# Editing a minibinder against YciH

The binder covers a positively charged face of the stress response translation initiation inhibitor YciH, where a helix runs beside a glycine-rich stretch of backbone and a nearby loop presents arginines. The binder has 73 residues and three helices.

Target sequence: MNHRLVYSTDHGDERRREGASAALETEARPSPDGIVRVSREKTGRRGKTVTVVRGLGGNLASIAADLRKRCGTGGTAKDGVIEIQGDHADRVVARLQEQGHQVKRSGG

Starting binder: SNEDEKEAEKIAAKATKEVLKEVDTDDPDVVDKKATAKVKKEAAGKVKLPEEDLKDITNDVVGKVLAEKEKAG

Backbone model:
């Protein structure tokens, strides 16, 4: 009754790749250098300009809400990135600097 | 069309102001969700736009209305 040739029915499939980390974290992680980067992109929905914020950590939905009110426009927080509708990069940089972030304009 | 977008903006502004009377918050995410639901209902059969465009227009209008409310203070 031992485990010689008996097919183990409890041998589950543990096909796992390395890199499985704590999946309970839903907040964004800051960039490694601590610099928040703000850019203007023209690939927004309906072909409109958007201001994009990358490298910001913490609760992005709360920060995006503040930026939307400040800019008087639409915005979202998705996949670790904040998008603010319109060309508001300078205002966004200034607001994030007021909040104590180290911020740079990126792009080209 | 441009006429559909203008109508959607009117619907969204009305919906946003109604939501602000119904809730005790001006959290844009809460207002977005409730206003979008109202806009989808009101625009049905009146405005020929994809739902994603209605959502984008509503998101933008919510931001404008909230900013105007804060300035009027």
């Amino acid at each position: 009754m031992n485990h010689r040739l008996v097919y183990s029915t409890d041998h589950g499939d543990e096909r796992r790749r390395e890199g499985a980390s704590a999946a309970l974290e839903t907040e964004a992680r800051p960039s490694p250098d601590g610099i928040v980067r703000v850019s203007r992109e023209k690939t927004g929905r309906r072909g409109k300009t958007v201001t994009v914020v990358r490298g910001l950590g913490g609760n992005l939905a709360s920060i995006a809400a503040d930026l939307r009110k400040r800019c008087g426009t639409g915005g979202t927080a998705k996949d670790g990135v904040i998008e603010i509708q319109g060309d508001h990069a300078d205002r966004v940089v200034a607001r994030l600097q007021e909040q104590g972030h180290q911020v740079k304009r990126s792009g080209g | 069309s441009n006429e559909d977008e203008k109508e959607a903006e009117k619907i969204a502004a009305k919906a946003t102001k109604e939501v602000l009377k119904e809730v005790d918050t001006d959290d844009p995410d809460v207002v977005d969700k409730k206003a979008t639901a109202k806009v989808k209902k009101e625009a049905a059969g009146k405005v020929k736009l994809p739902e994603e465009d209605l959502k984008d227009i509503t998101n933008d209008v919510v931001g404008k209305v909230l900013a105007e409310k804060e300035k009027a203070g």

At the start, binder E5, D26, D32 and D56 form salt bridges with target R46, K69, R68 and R45, respectively. Below, residues belong to the binder unless marked as the target's. Every structure and binding outcome here is computed, not measured.

## 1. D26E and N59R

D26E with N59R is predicted to weaken binding. Loop residue 26 loses its salt bridge to target K69. In helix 3, R59 gives up asparagine's hydrogen bond to the backbone of target G75 and brings a positive charge close to target R45. Either edit could be responsible.

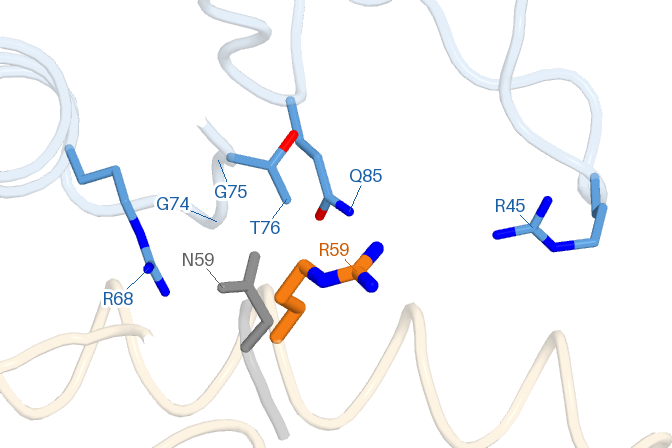
N59R near target R45, R68, G75 and T76, with the old side chain gray, the new one orange and target residues blue. Here and below, any dashes link polar atoms that lie close in one sampled model; some don't hold up in repeat predictions, and the text doesn't count them.

## 2. K6E and V31I

With K6E and V31I, predicted binding is essentially unchanged, so the starting design remains the running best. Neither position, in helices 1 and 2 respectively, makes lasting contact with the target before or after, which probably explains why even a charge reversal is tolerated.

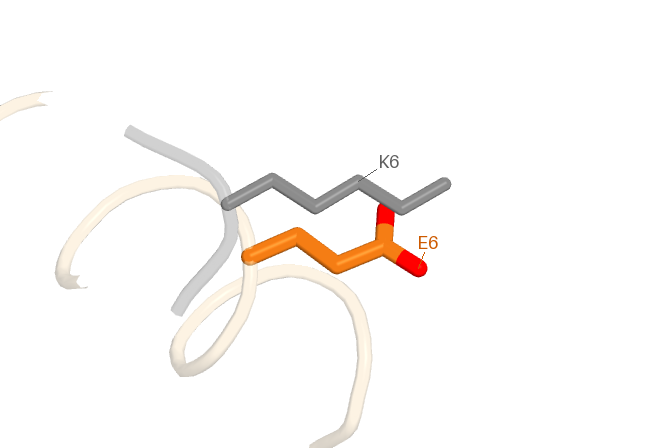
K6E, with no target residue near enough to show.

## 3. D29E and D32E

The calculation disfavors D29E with D32E. Before these helix 2 edits, D29 grazes target A61 and D32 pairs with target R68; afterward, the binder cannot be placed reliably. Both edits preserve charge, suggesting that side-chain length matters at one or both sites.

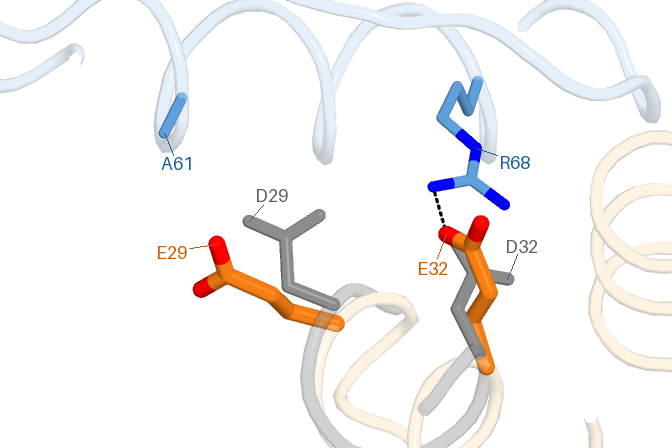
D29E and D32E beside target A61 and R68.

## 4. P28A

P28A leaves predicted binding about the same and is not kept. In helix 2, proline rests against target A65 and K69, whereas alanine only brushes target R68. The proline's packing therefore seems dispensable in this design.

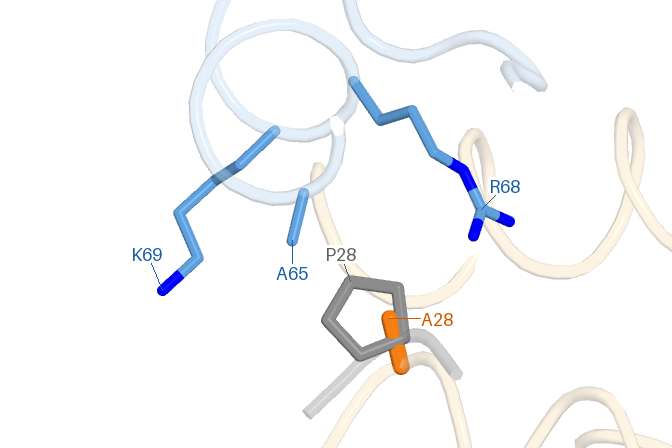
P28A with target A65, R68 and K69.

## 5. E5D and D60K

E5D with D60K is predicted to boost binding greatly, and both edits enter the running best. D5 retains the salt bridge to target R46, which now also pairs with D53. In helix 3, D60's hydrogen bonds to target T73 and the G74 backbone give way to light lysine contacts with target G72, T73, G74 and Q85.

A carboxylate is costly to strip of water, so D60's hydrogen bonds may not have repaid that cost. The added salt bridge may also help, and the variant does not separate the two edits.

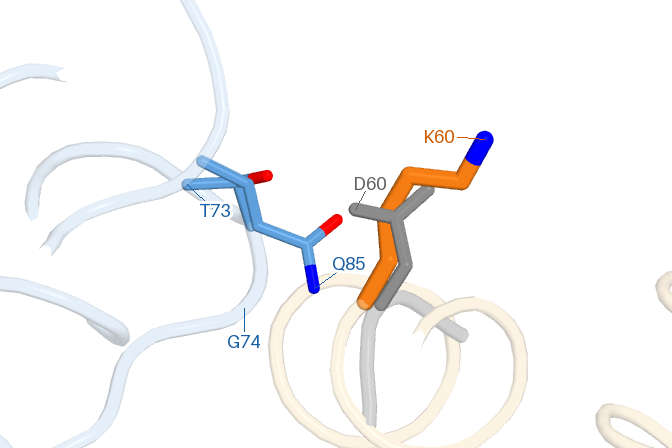
D60K facing target T73, G74 and Q85.

## 6. E52D and G63R

Predicted binding is sharply reduced by E52D with G63R, both in helix 3. In the running best, E52 pairs with target R45 and G63 lies close to target R68, G72 and T73. The variant has no dependable binding mode. Arginine may crowd the space glycine leaves and repel target R68.

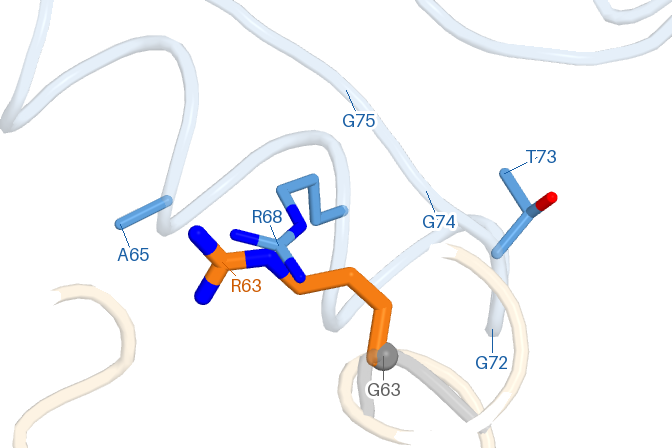
G63R overlaid on the earlier design's pose, near target R68, G72 and T73.

## 7. K60S and K64Q

K60S with K64Q is computed to be unfavorable. S60 gains a hydrogen bond to target Q85 while N59 loses its own, and Q64, like the lysine, merely skims target G72 and T73. The new bond may simply displace a more useful one.

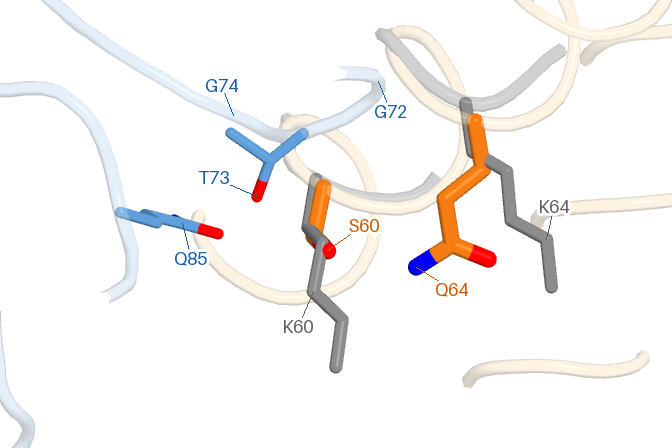
K60S and K64Q alongside target G72, T73, G74 and Q85.

## 8. E52D and K60D

Combining E52D and K60D is predicted to diminish binding. D52 still pairs with target R45. D60 recovers its original hydrogen bonds, but D56 and N59 lose theirs to target Q85. This fits the idea that aspartate suits position 60 poorly, although E52D may contribute.

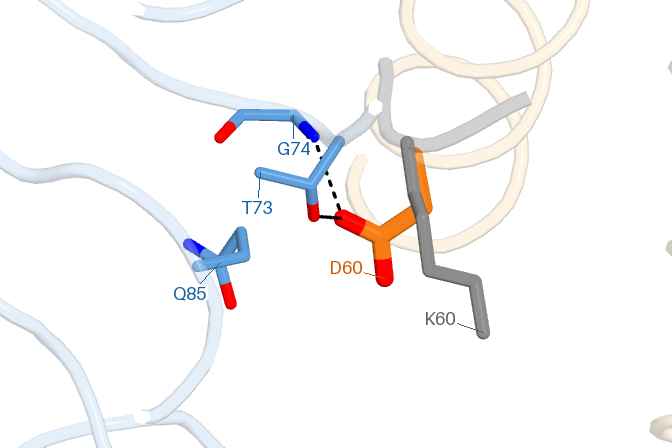
K60D facing target T73, G74 and Q85.

## 9. N59D and E70K

N59D with E70K is strongly disfavored by the calculation, and no convincing complex emerges. N59 hydrogen-bonds to target R68, Q85 and the G75 backbone, and aspartate lacks its side-chain donor. Near the end of helix 3, E70K puts a positive charge where glutamate bordered target K69. Both changes could hurt.

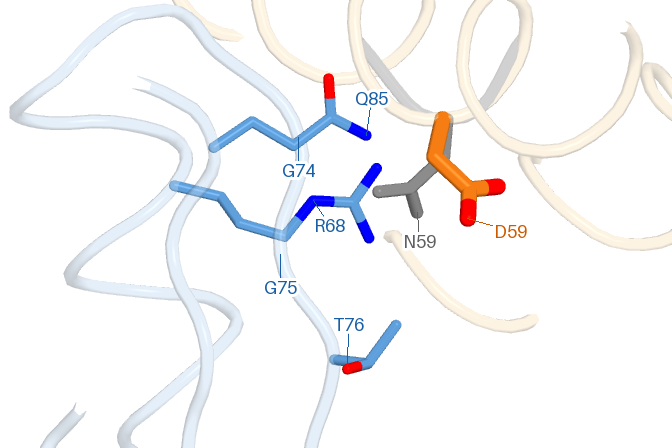
N59D superimposed on the earlier design's pose, with target R68, G74, G75 and Q85.

## 10. D32N and V62A

With D32N and V62A, predicted binding is greatly reduced, and the binder's placement becomes uncertain. D32N removes the charge that pairs with target R68. V62 has little contact with that arginine, so any cost of trimming it may arise within the binder's own fold.

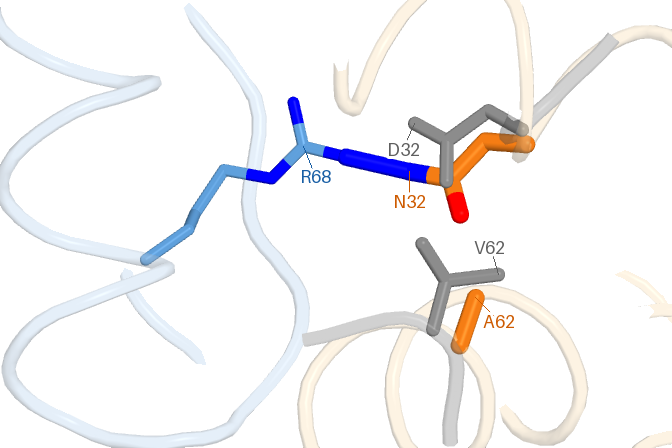
D32N and V62A around target R68.

## 11. P50D and E70P

P50D with E70P is predicted to weaken binding. Loop position 50 stays at the margin of target R45, while position 70 loses a faint contact with target K69. These contacts explain little; removing a loop proline and adding a helical one may unsettle the backbone.

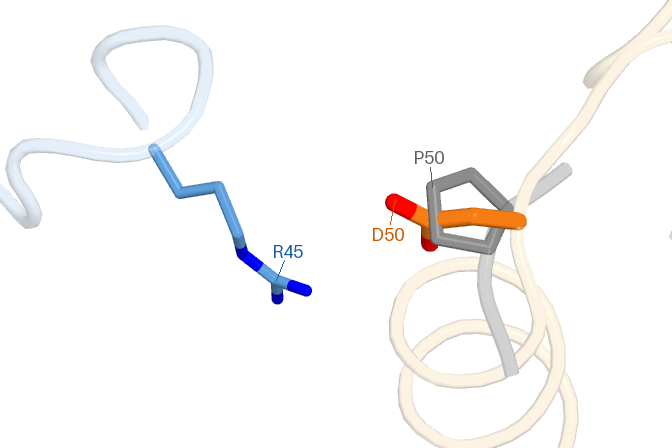
P50D near target R45.

## 12. L49A and E70A

The calculation disfavors L49A with E70A. Loop residue 49 loses a glancing contact with target R46, as does residue 70 with target K69. The salt bridge from E52 to target R45 also disappears, perhaps because leucine helps position the start of helix 3.

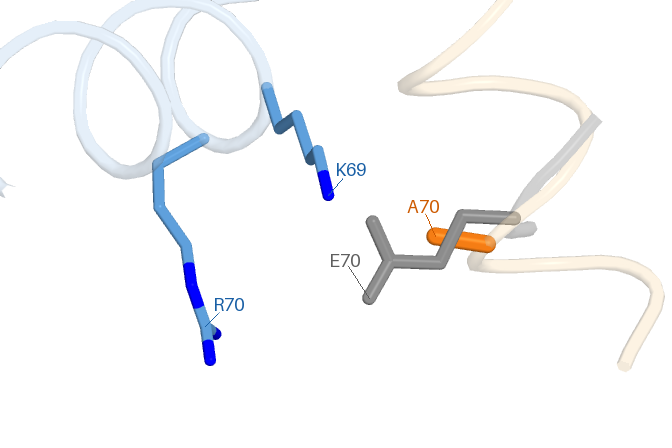
E70A near target K69 and R70.

## 13. K60P and V62A

K60P with V62A is computed to be highly unfavorable. The original residues touch the target only lightly, yet the variant cannot be docked with confidence. Proline probably distorts the middle of helix 3, although V62A, shared with variant 10, could be damaging too.

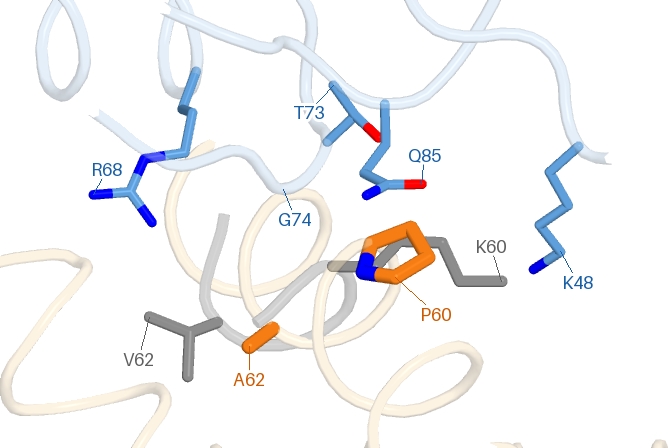
K60P and V62A with target K48, R68, T73, G74 and Q85.

## 14. K60V and A67S

Predicted binding holds roughly level with K60V and A67S, and neither is kept. V60 lies against target Q85, and S67, in helix 3, hydrogen-bonds to the backbone of target K69. Meanwhile D56 and N59 lose their bonds to target Q85. Gains and losses may cancel, and lysine appears replaceable at position 60 in this setting.

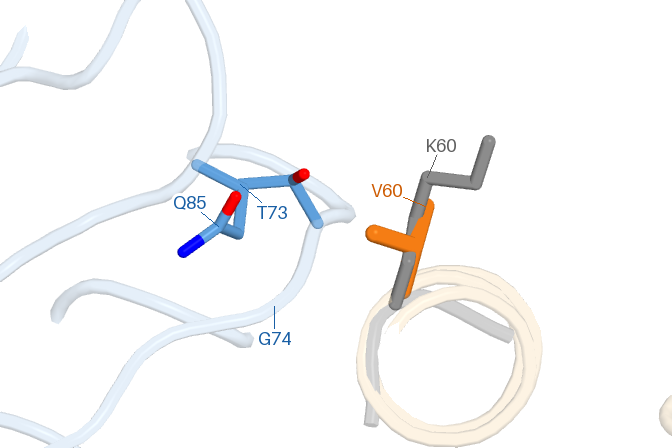
K60V facing target T73, G74 and Q85.

## 15. N59Q and A67G

N59Q with A67G is favored by the calculation and becomes the running best. Q59 preserves the amide and the hydrogen bonds to target R68 and G75, although contacts with target G74 and Q85 are absent from this model. G67 remains just within reach of target K69. The contacts do not explain the gain.

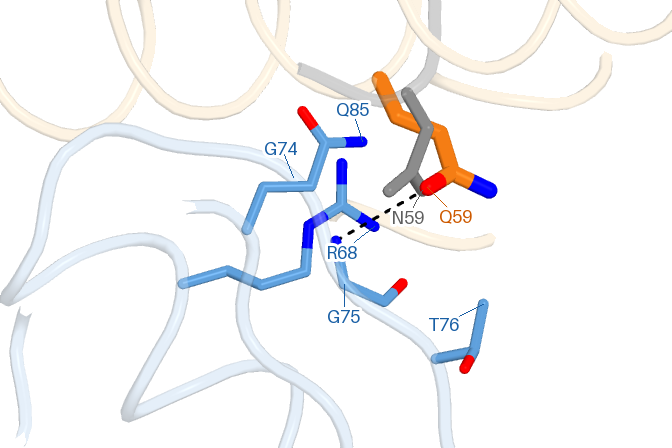
N59Q among target R68, G74, G75, T76 and Q85.

## 16. D32Y and E70P

D32Y with E70P is predicted to diminish binding severely, leaving no well-defined complex. Bulky, neutral tyrosine cannot reproduce D32's salt bridge to target R68. E70P accompanies a smaller loss in variant 11, which points toward position 32 without isolating it.

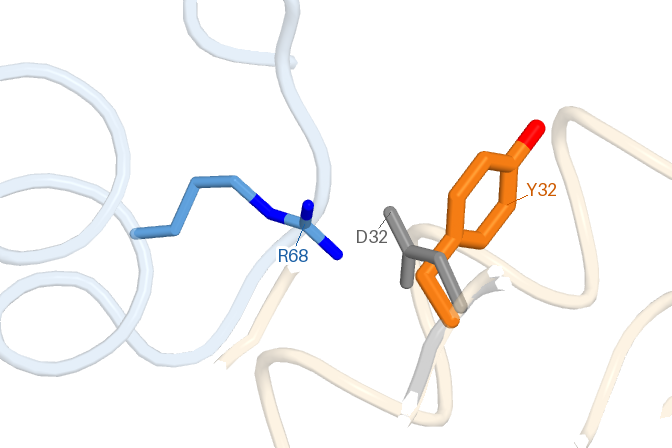
D32Y overlaid on the earlier design's pose, beside target R68.

## 17. D29W

Predicted binding is improved by D29W, which is carried forward. Aspartate only grazes target A61 and R68. Tryptophan spreads over A61, A64, A65 and R68 in the target's helix and G75 and T76 in its strand, and hydrogen-bonds to the backbone of target A61. E52 also gains packing against target R45.

As the only edit, D29W earns the credit. The small target side chains probably leave room for the indole ring, which can cover nonpolar surface while offering its NH to a carbonyl.

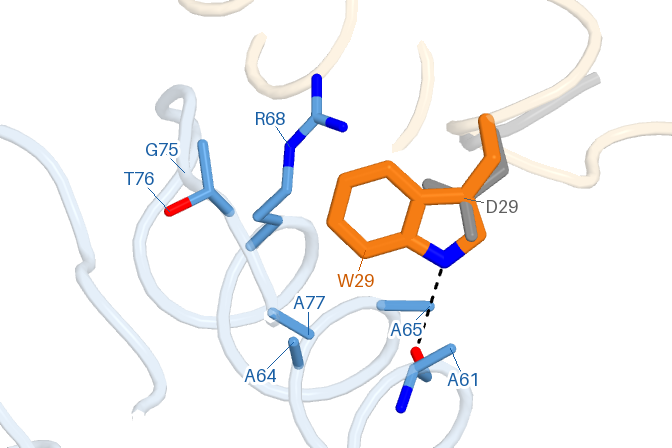
D29W with target A61, A64, A65, R68, G75 and T76.

## 18. Q59H and K64T

The calculation heavily disfavors Q59H with K64T, and the binding mode is unresolved. In the running best, Q59 hydrogen-bonds to target R68, G75 and Q85, whereas K64 only skirts target G72 and T73. The likelier cause is that histidine's rigid ring cannot match the amide's geometry.

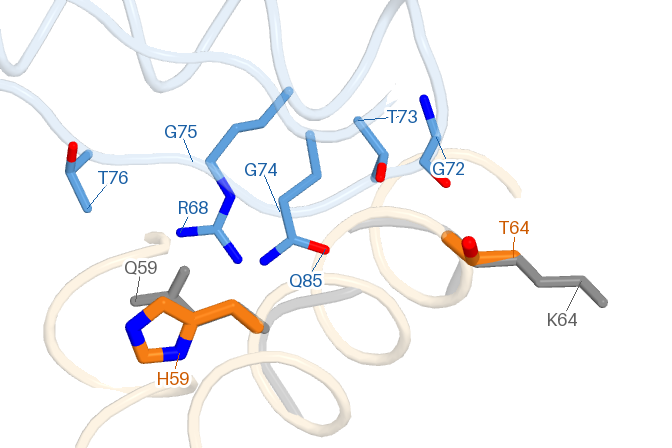
Q59H and K64T placed on the earlier design's pose, with target R68, G72, T73, G75 and Q85.

## The final design

Variant 17 is the overall best. It carries E5D, D29W, N59Q, D60K and A67G, has a confidently modelled interface, and is strongly favored over the start by the calculation.

Final binder: SNEDDKEAEKIAAKATKEVLKEVDTDDPWVVDKKATAKVKKEAAGKVKLPEEDLKDITQKVVGKVLGEKEKAG

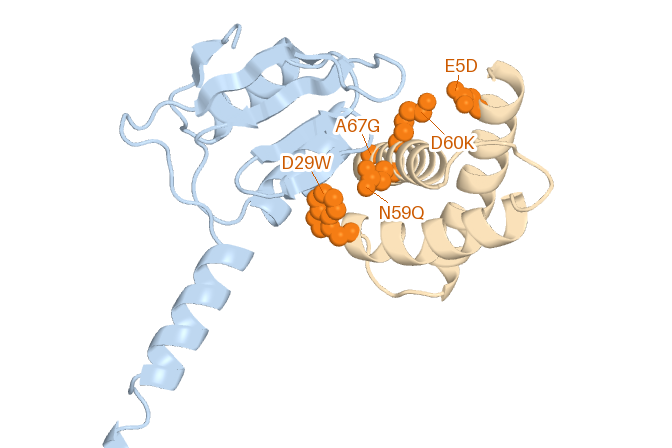
The final complex, with the target pale blue, the binder pale orange and side chains that differ from the start as orange spheres.

## What this target wants

The predictions favor acidic side chains opposite the target's basic ones: D5, E52, D53 and D56 around target R45 and R46, D26 at target K69, and D32 at target R68. Every variant replacing D32 is disfavored, even with glutamate, though each includes a second edit.

They also favor tryptophan at 29, covering the alanine-rich patch, and an amide at 59, hydrogen-bonding to the target's strand backbone and Q85. At 60, variants with lysine or valine fare better than those with aspartate or serine.

The paired edits suggest avoiding charged residues or histidine at 59, a large positive side chain at 63, proline within helix 3, and trimming L49 or V62 to alanine.